# Reading an Interface: A Minibinder against a Micrococcales Oxidase-Family Protein

The target is a pyridoxamine 5'-phosphate oxidase family protein from Micrococcales.

Target sequence: MDPEQLVAYVRTHRDGVVATLGPDGSPQAAYLALTATDQGALVFDARESSRKITNLRRDPRIAVTVGGDDGTTLQCEGVADLPEGTDRERCGAAYAGTFPEFAGSLEQDGIVLVRVRLTWSRFSDYRE

Starting minibinder, the first working design: MTKEEKKEFYEKLKEEFIEAVYSGDKKKAESLLEIMRQFVEDNPDSDIDEEDIKLAFLFYNEMY

In silico complex, binder last:
């Protein structure tokens, strides 16, 4: 799957599971709404005080799975950060484009955007 | 109600829900989300996308 196909797939499904590492290295997962930038980074929002943000500030490694209920899956691994400035604006535009009704969250105190820059991905299609 | 009237009603509920979430009124947001869920269940002939209620729930869950 090339980068444009990955972006389109994620933007179509609009949700997935993210896995972060707890303080003892144990995996912790959350099902949430997410999207992608034109550049192929994944984006989701979260409350800054949440367990997943605490985990990512300590250890930025993250896994993401998208799909699975339509005979296709996308598995991703990457490194997360909390973008600021122009990078945050770019991620926010991607978020607002996929979730226009939730764009107001970008202005709420205590809400952060997470950017996942992918280091590995795998697409599987069992529909063929 | 017509399909269009049902969708308009649902969209107004969703606007109120989103406002309740942003204002921090968790009890109101929960109540509105439940009303929205029930409305979708009660109106299978509507043009309301069932994915929309799932996204609303995911949004609520990330805000609280």
């Amino acid at each position: 799957m090339d980068p444009e196909q990955l972006v389109a797939y994620v933007r179509t499904h609009r949700d997935g599971v993210v896995a972060t590492l707890g303080p003892d290295g144990s995996p912790q997962a959350a099902y949430l709404a997410l999207t992608a930038t034109d550049q192929g980074a994944l984006v989701f929002d979260a409350r800054e005080s949440s367990r997943k943000i605490t985990n990512l500030r300590r250890d930025p490694r993250i896994a993401v799975t998208v799909g699975g209920d339509d005979g296709t899956t996308l598995q991703c691994e990457g490194v997360a950060d909390l973008p600021e400035g122009t990078d945050r604006e770019r991620c926010g535009a991607a978020y607002a484009g996929t979730f226009p009704e939730f764009a107001g969250s970008l202005e709420q105190d205590g809400i952060v955007l997470v950017r996942v820059r992918l280091t590995w991905s795998r697409f599987s299609d069992y529909r063929e | 109600m017509t399909k269009e009237e049902k969708k308009e009603f649902y969209e107004k509920l969703k606007e109120e829900f989103i406002e309740a979430v942003y204002s921090g009124d968790k009890k109101k947001a929960e109540s509105l989300l439940e009303i929205m869920r029930q409305f979708v269940e009660d109106n299978p002939d509507s043009d309301i996308d069932e994915e929309d209620i799932k996204l609303a729930f995911l949004f609520y869950n990330e805000m609280y």

Every structure here is computed, and every change in binding is predicted rather than measured.

## The third helix along the target's strands

Round 1. Assume histidine in place of Phe59 and alanine in place of Glu62 were introduced together, both on the binder's helix 3. Is binding to the target predicted to drop?

Result: No, it's predicted to rise, and both swaps are carried forward. Phe59 lies against the target's Phe102, and His59 still does. Glu62 rests on the target's Leu32 and forms a salt bridge with its Lys52. Ala62 gives up that bridge, stays on Leu32, and bonds to Lys52 through its backbone. Nearby, the binder's Asn61 gains a hydrogen bond to the backbone of the target's Tyr31, and Met63 reaches Asp45 and Ala46, though its backbone bond to Arg47 is lost. Perhaps the smaller alanine lets the end of the helix settle closer, but the two swaps can't be separated.

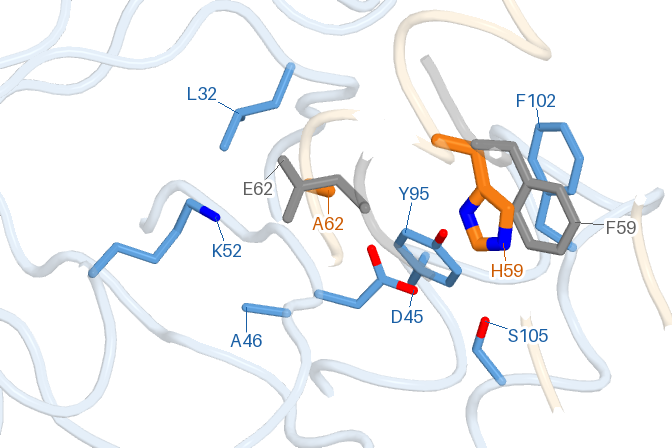
Histidine in place of Phe59 and alanine in place of Glu62, near the target's Leu32, Lys52 and Phe102; the old side chains are gray, the new ones orange and the target's residues blue. Here and below, any dashes link polar atoms that lie close in one sampled model; the text follows the consensus of the predictions, so the two can differ.

Round 2. Tag the variant with leucine in place of Met63, near the end of helix 3, with one of: better, worse, tie.

Result: Worse, by prediction, so the working design keeps Met63. The methionine touches the target's Asp45, Ala46, Arg47 and Ile111. Leucine holds on to all of these except Arg47. Both side chains are nonpolar, so the likely difference is shape: in this setting, the shorter, branched leucine seems to reach less far.

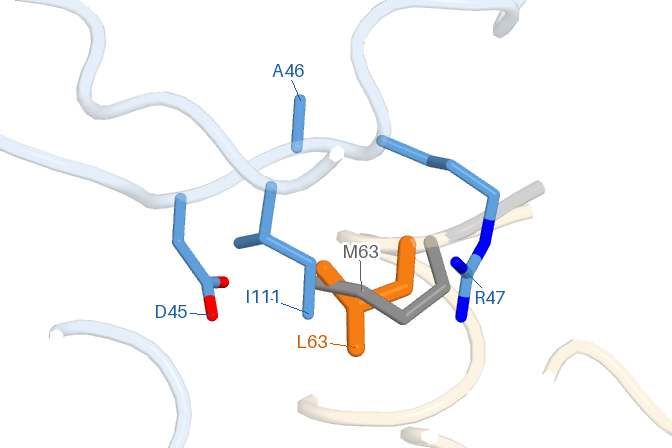
Leucine in place of Met63, beside the target's Asp45, Ala46, Arg47 and Ile111.

Round 3. Would valine in place of Leu55, in the middle of helix 3, tighten or loosen the grip on the target?

Result: Loosen it, according to the prediction, and Leu55 stays. Leu55 sits against the target's Arg14 and Phe99. Val55 keeps Phe99 and meets Phe102, but leaves Arg14. The neighboring Lys54 also loses its hydrogen bond to the target's Tyr31. Valine is smaller, and it probably fills this spot less well.

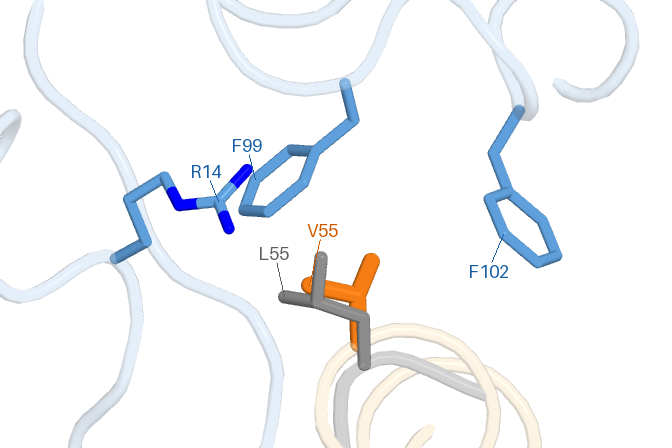
Valine in place of Leu55, with the target's Arg14, Phe99 and Phe102.

Round 4. Three swaps on helix 3 come together: glutamate in place of Leu55, phenylalanine in place of Leu58 and phenylalanine in place of His59. Where does this variant land relative to the working design?

Result: Far below it in predicted binding, so none is kept. Before the swaps, Leu55 touches the target's Arg14 and Phe99, Leu58 covers Asp15, Tyr31, Leu32 and Ala33, and His59 lies on Phe102. The variant's pose is too uncertain to show what replaces those contacts. A charged glutamate in place of a nonpolar leucine is one plausible cause, but nothing here isolates it.

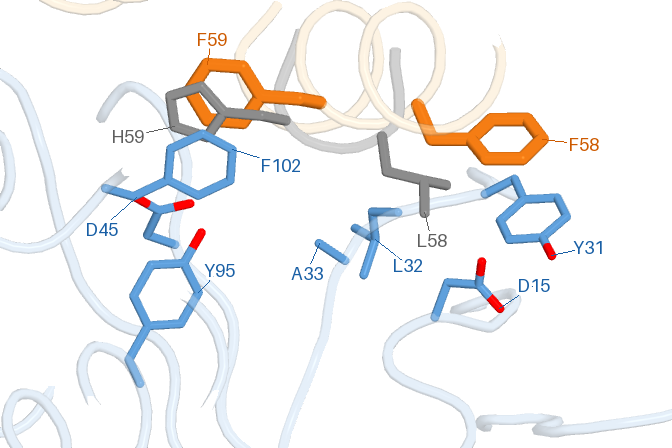
Phenylalanine in place of Leu58 and of His59, near the target's Tyr31, Leu32, Ala33 and Phe102.

Round 5. Assume arginine were introduced at three places at once: in place of Ile18 on helix 1, and of Asp52 and Met63 on helix 3. Is binding to the target predicted to drop?

Result: Yes, predicted to drop by a large margin, and the working design is unchanged. Ile18 rests on the target's Phe102, and Met63 touches Asp45, Ala46, Arg47 and Ile111. Asp52 sits near the target's Glu101, a like charge, so arginine might look attractive there. Yet the trio yields no reliable pose. Arginine at 63 would put positive charge near the target's own Arg47, a possible part of the trouble, though the three swaps can't be told apart.

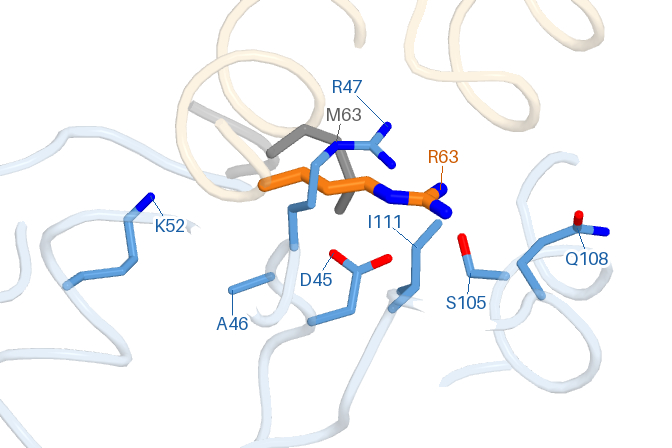
Arginine in place of Met63, laid onto the earlier design's pose, near the target's Asp45, Ala46, Arg47 and Ile111.

## Around the target's Phe102, and the end of the helix

Round 6. Tag the variant with tyrosine in place of Ala56, on helix 3, with one of: better, worse, tie.

Result: Better, by prediction, and Tyr56 joins the working design. Ala56 is too small to make much of the target's Phe102, whereas Tyr56 lies against it. Around it, the binder's Leu55 also meets Phe102, Lys54 rests on the target's Tyr31, and the backbones of Met63 and the target's Arg47 bond. One loss is the hydrogen bond from the Tyr22 side chain to the backbone of Phe102. The likely gain is a broad aromatic side chain meeting another aromatic.

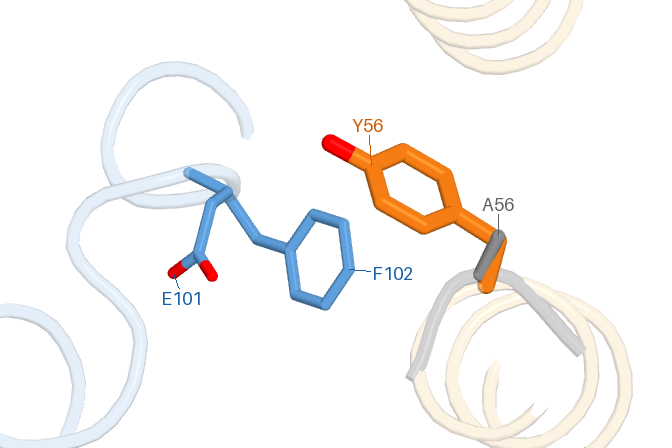
Tyrosine in place of Ala56, beside the target's Glu101 and Phe102.

Round 7. Would histidine in place of Tyr22 on helix 1, with tyrosine in place of Leu55 and methionine in place of Leu58 on helix 3, tighten or loosen the grip on the target?

Result: Loosen it greatly, the prediction says, and all three are dropped. Tyr55 actually gains hydrogen bonds to the target's Asp15 and the backbone of His13. Elsewhere contacts thin out: His22 no longer touches Gln108, Met58 leaves Asp15, and Asn61 loses its bond to the backbone of Tyr31. The new polar bonds apparently don't make up for these losses, and which swap costs most is unknown.

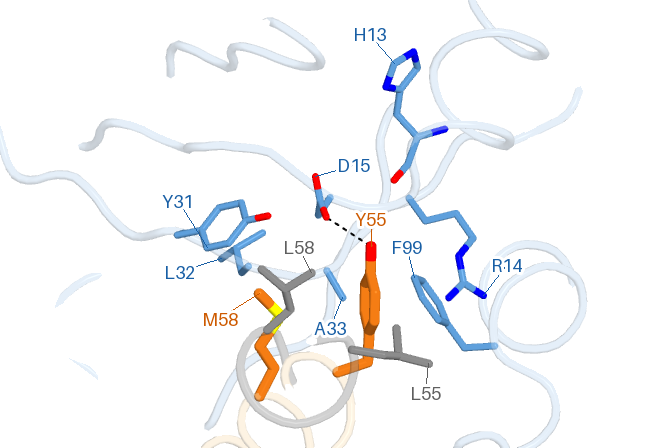
Tyrosine in place of Leu55 and methionine in place of Leu58, near the target's His13, Asp15, Tyr31 and Phe99.

Round 8. Where does the variant with arginine in place of Ala62, near the end of helix 3, land relative to the working design?

Result: Far below it in predicted binding, so Ala62 remains. The alanine rests on the target's Leu32 while its backbone bonds to Lys52. With arginine, no dependable pose emerges. Since this swap stands alone, the harm traces to it, probably because arginine is bulky and shares its positive charge with the nearby Lys52.

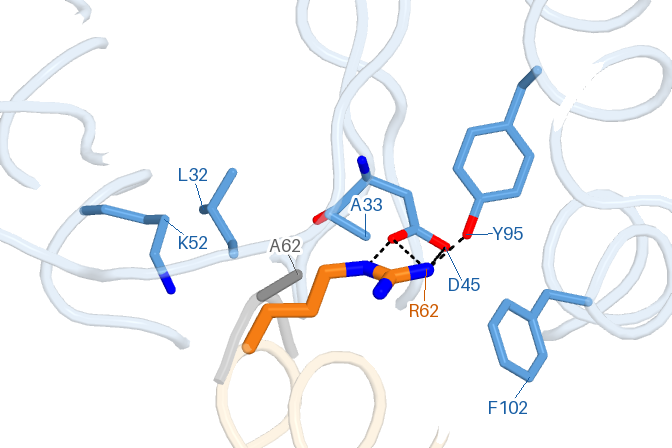
Arginine in place of Ala62, near the target's Leu32, Asp45 and Lys52.

Round 9. Assume arginine in place of Gly24, in the loop after helix 1, leucine in place of Lys54 and proline in place of Ala62, both on helix 3, were introduced together. Is binding to the target predicted to drop?

Result: Yes, predicted to drop sharply, and the working design stands. Gly24 only grazes the target's Arg47. Lys54 does more: it forms a salt bridge with Asp15 and both touches and hydrogen-bonds Tyr31. Ala62 has its contacts with Leu32 and Lys52. The new pose is too uncertain to read, but leucine can't form a salt bridge, which may be part of the cost. The share of each swap stays open.

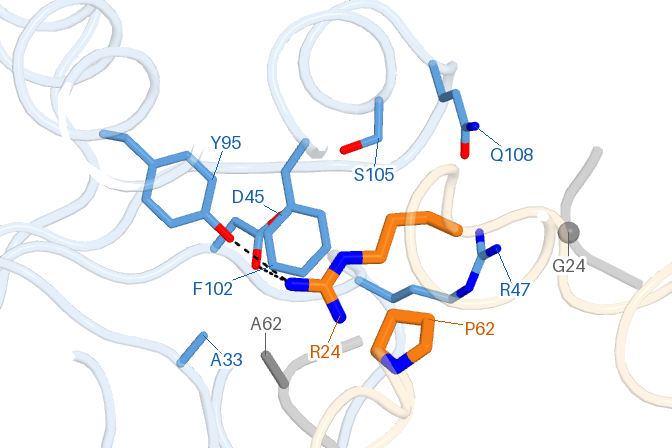
Proline in place of Ala62 and arginine in place of Gly24, with the target's Asp45, Arg47 and Phe102 among the residues drawn.

Round 10. Tag the variant with phenylalanine in place of Tyr64, the binder's last residue, with one of: better, worse, tie.

Result: Better, by prediction, and Phe64 is carried forward. Both side chains rest on the target's Arg47. Tyr22 shifts its bonding, gaining a backbone hydrogen bond to Arg47 and losing a side-chain bond to the backbone of Gly104. The hydroxyl of Tyr64 has no predicted bond to the target, so losing it may simply cost nothing while leaving a more nonpolar surface.

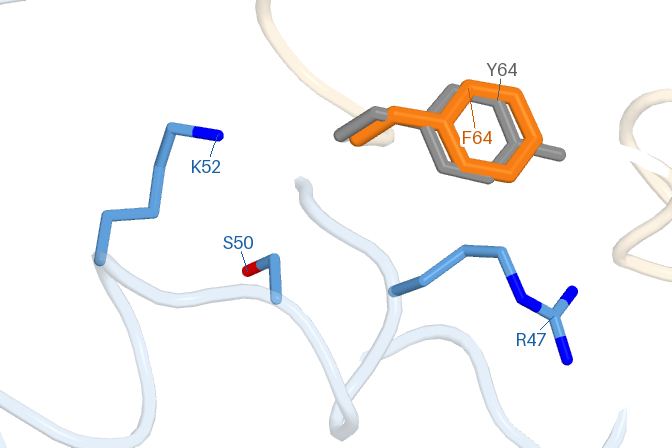
Phenylalanine in place of Tyr64, near the target's Arg47, Ser50 and Lys52.

## Position 22 and the target's Gly104 and Ser105

Round 11. Would glutamine in place of Glu16 together with tryptophan in place of Tyr22, both on helix 1, tighten or loosen the grip on the target?

Result: Loosen it, according to the prediction, and neither is kept. Residue 16 has no steady contact with the target before or after. Trp22 keeps Gly104, Ser105 and Gln108 and adds Phe102 and Ile111. In exchange, the side-chain bond to the backbone of Ser105 disappears, as do the backbone bonds from residues 22 and 63 to Arg47. Those lost hydrogen bonds may outweigh the added contact.

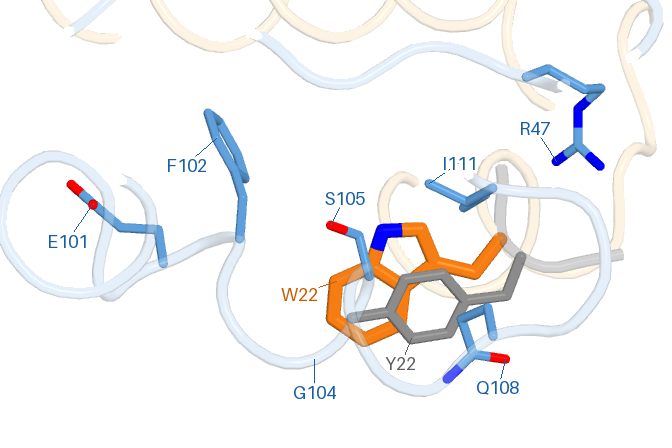
Tryptophan in place of Tyr22, near the target's Arg47, Phe102, Ser105 and Ile111.

Round 12. Tryptophan in place of Tyr22 returns, now with arginine in place of Lys3 on helix 1 and asparagine in place of Asp52 on helix 3. Where does this variant land relative to the working design?

Result: Below it in predicted binding, so Tyr22 stays again. Residues 3 and 52 have no steady target contact in either version. Trp22 shows the same trade as before: Phe102 and Ile111 gained, the bonds to Ser105 and Arg47 lost. That makes the same explanation reasonable, though tryptophan has yet to be tried alone.

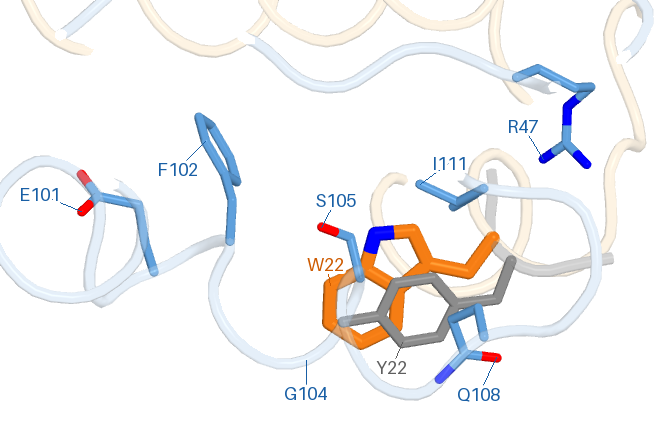
Tryptophan in place of Tyr22, in the variant that also changes residues 3 and 52, near the target's Arg47, Phe102, Gly104 and Gln108.

Round 13. Assume leucine were introduced in place of both Tyr22 on helix 1 and Tyr56 on helix 3. Is binding to the target predicted to drop?

Result: Yes, predicted to drop by a wide margin, and both tyrosines stay. The whole pose shifts. Leu56 still lies on the target's Phe102, but Leu22 keeps only Gly104. The binder's Lys14 picks up a salt bridge with Glu101, while the backbone bond from Val21 to Arg47 is lost. Leucine has neither an aromatic ring nor a hydroxyl, so it likely anchors position 22 poorly, though the two swaps are tested only as a pair.

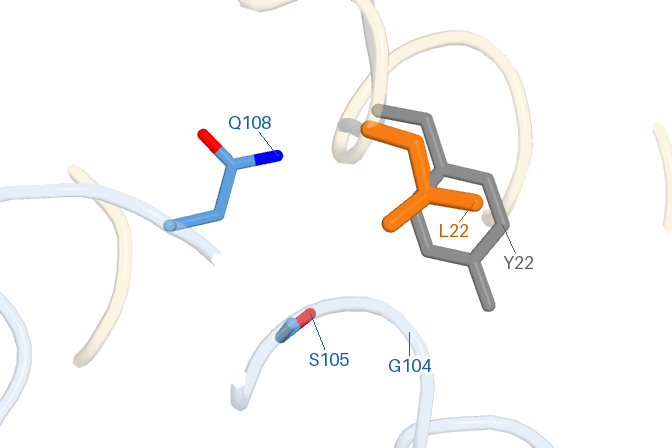
Leucine in place of Tyr22, with the old binder laid onto the new pose, near the target's Gly104, Ser105 and Gln108.

Round 14. Tag the variant with alanine in place of Val21, tryptophan in place of Tyr22 and leucine in place of Met63 with one of: better, worse, tie.

Result: Better, by prediction, and all three enter the working design. Trp22 again gains Phe102 and Ile111 and gives up the side-chain bond to Ser105. This time, however, the backbone bonds from residues 21, 22 and 63 to the target's Arg47 all persist. Leu63 touches Ala46, Arg47 and Ile111, leaving only Asp45. Keeping those backbone bonds may be what lets the larger tryptophan pay off, but the credit belongs to the trio.

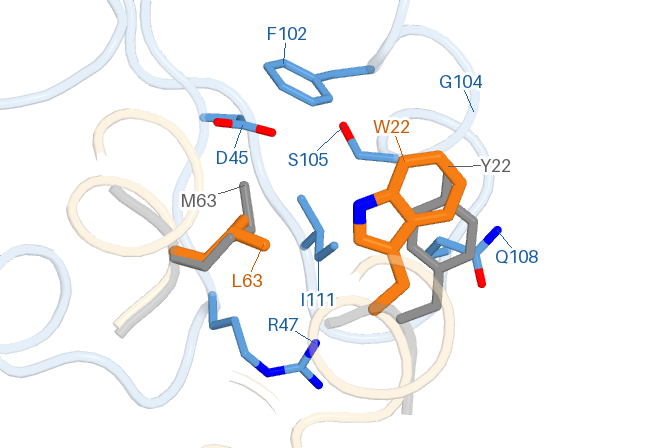
Tryptophan in place of Tyr22 and leucine in place of Met63, near the target's Arg47, Phe102, Ser105 and Ile111.

## The first helix and the loop after it

Round 15. Would glutamine in place of Lys14 and leucine in place of Ile18, both on helix 1, plus asparagine in place of Asp52 on helix 3, tighten or loosen the grip on the target?

Result: Neither, likely; predicted binding is about level, and the working design is unchanged. Leu18 rests on the target's Phe102 just as Ile18 does, as expected for two nonpolar side chains of equal size. Residues 14 and 52 have no steady target contact either way.

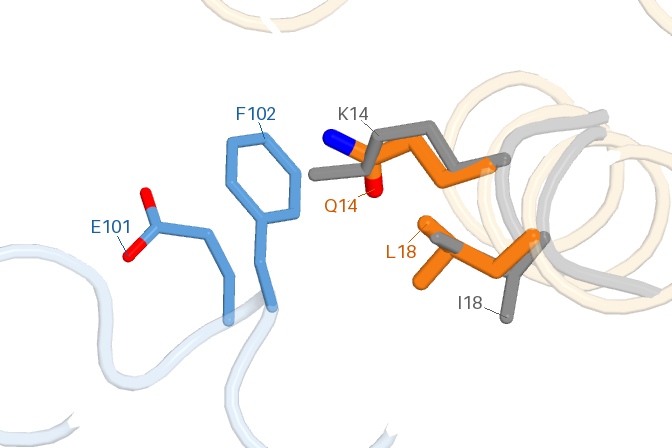
Leucine in place of Ile18 and glutamine in place of Lys14, near the target's Glu101 and Phe102.

Round 16. Where does the variant with glycine in place of Ser23, at the end of helix 1, land relative to the working design?

Result: On par in predicted binding, so Ser23 stays. Either residue only skims the target's Arg47, so there is little contact to gain or lose.

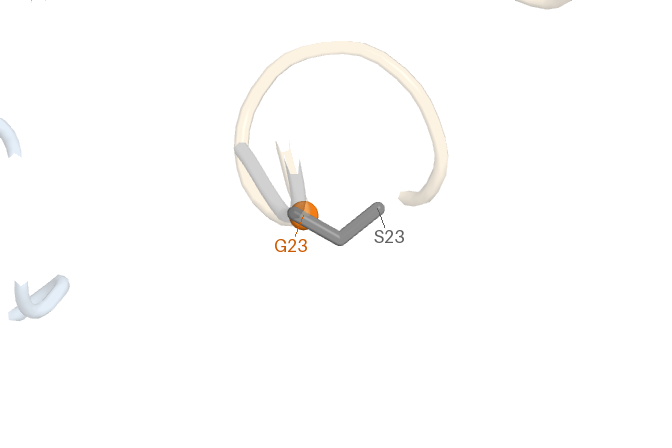
Glycine in place of Ser23, with no target residue close enough to be drawn.

Round 17. Assume asparagine in place of Asp25, in the loop after helix 1, were introduced. Is binding to the target predicted to drop?

Result: No, predicted to stay level, and Asp25 remains. Neither side chain has a steady contact with the target, so removing the charge probably matters little here.

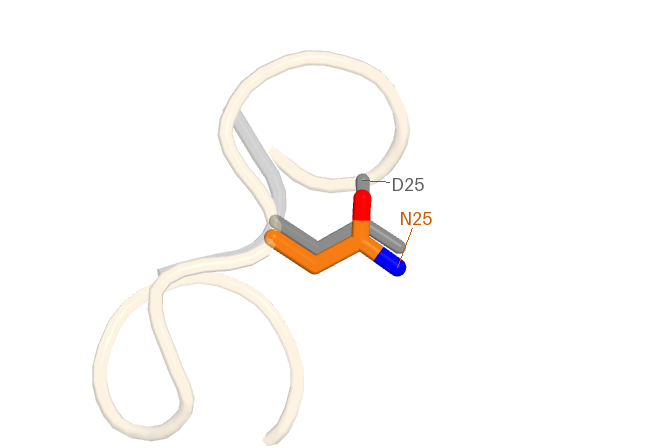
Asparagine in place of Asp25, with no target residue close enough to be drawn.

The best design overall is the one from round 14, predicted to bind far better than the start: MTKEEKKEFYEKLKEEFIEAAWSGDKKKAESLLEIMRQFVEDNPDSDIDEEDIKLYFLHYNALF

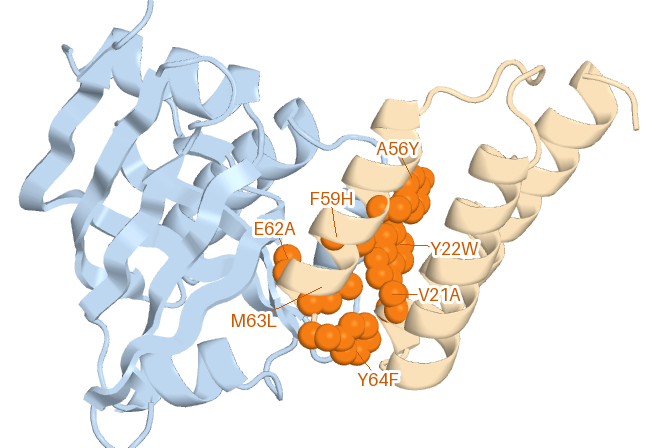
The whole final complex, with the target pale blue, the binder pale orange, and the side chains that differ from the start shown as orange spheres.

## What this target wants from a binder

The predictions favor a mostly nonpolar helix 3 lying along the target's strands, with helix 1 closing over Phe102, Gly104 and Ser105.

The clearest lessons come from swaps made alone. Position 56 favors tyrosine over alanine, against Phe102. Position 64 favors phenylalanine over tyrosine, on Arg47. Position 55 favors leucine over the smaller valine. Position 62 wants something small: arginine there is predicted to be very costly.

Other lessons keep their doubt. Position 22 seems to want a large aromatic, and tryptophan is favored only in the company of Ala21 and Leu63; histidine and leucine appear only in groups that fare badly. Position 63 suits a nonpolar side chain, with methionine or leucine preferred depending on the surroundings. Leu58 covers Tyr31, Leu32 and Ala33, and Lys54 pairs with Asp15; replacements for either have been tried only within failing groups. Position 18 appears content with isoleucine or leucine on Phe102.

What to avoid, as far as the predictions go, is bulk or added positive charge near Lys52, and probably charge among the nonpolar contacts of helix 3. It also seems wise to preserve the backbone bonds to Arg47. Changes at positions 23 and 25, at the edge of the interface, are predicted to matter little.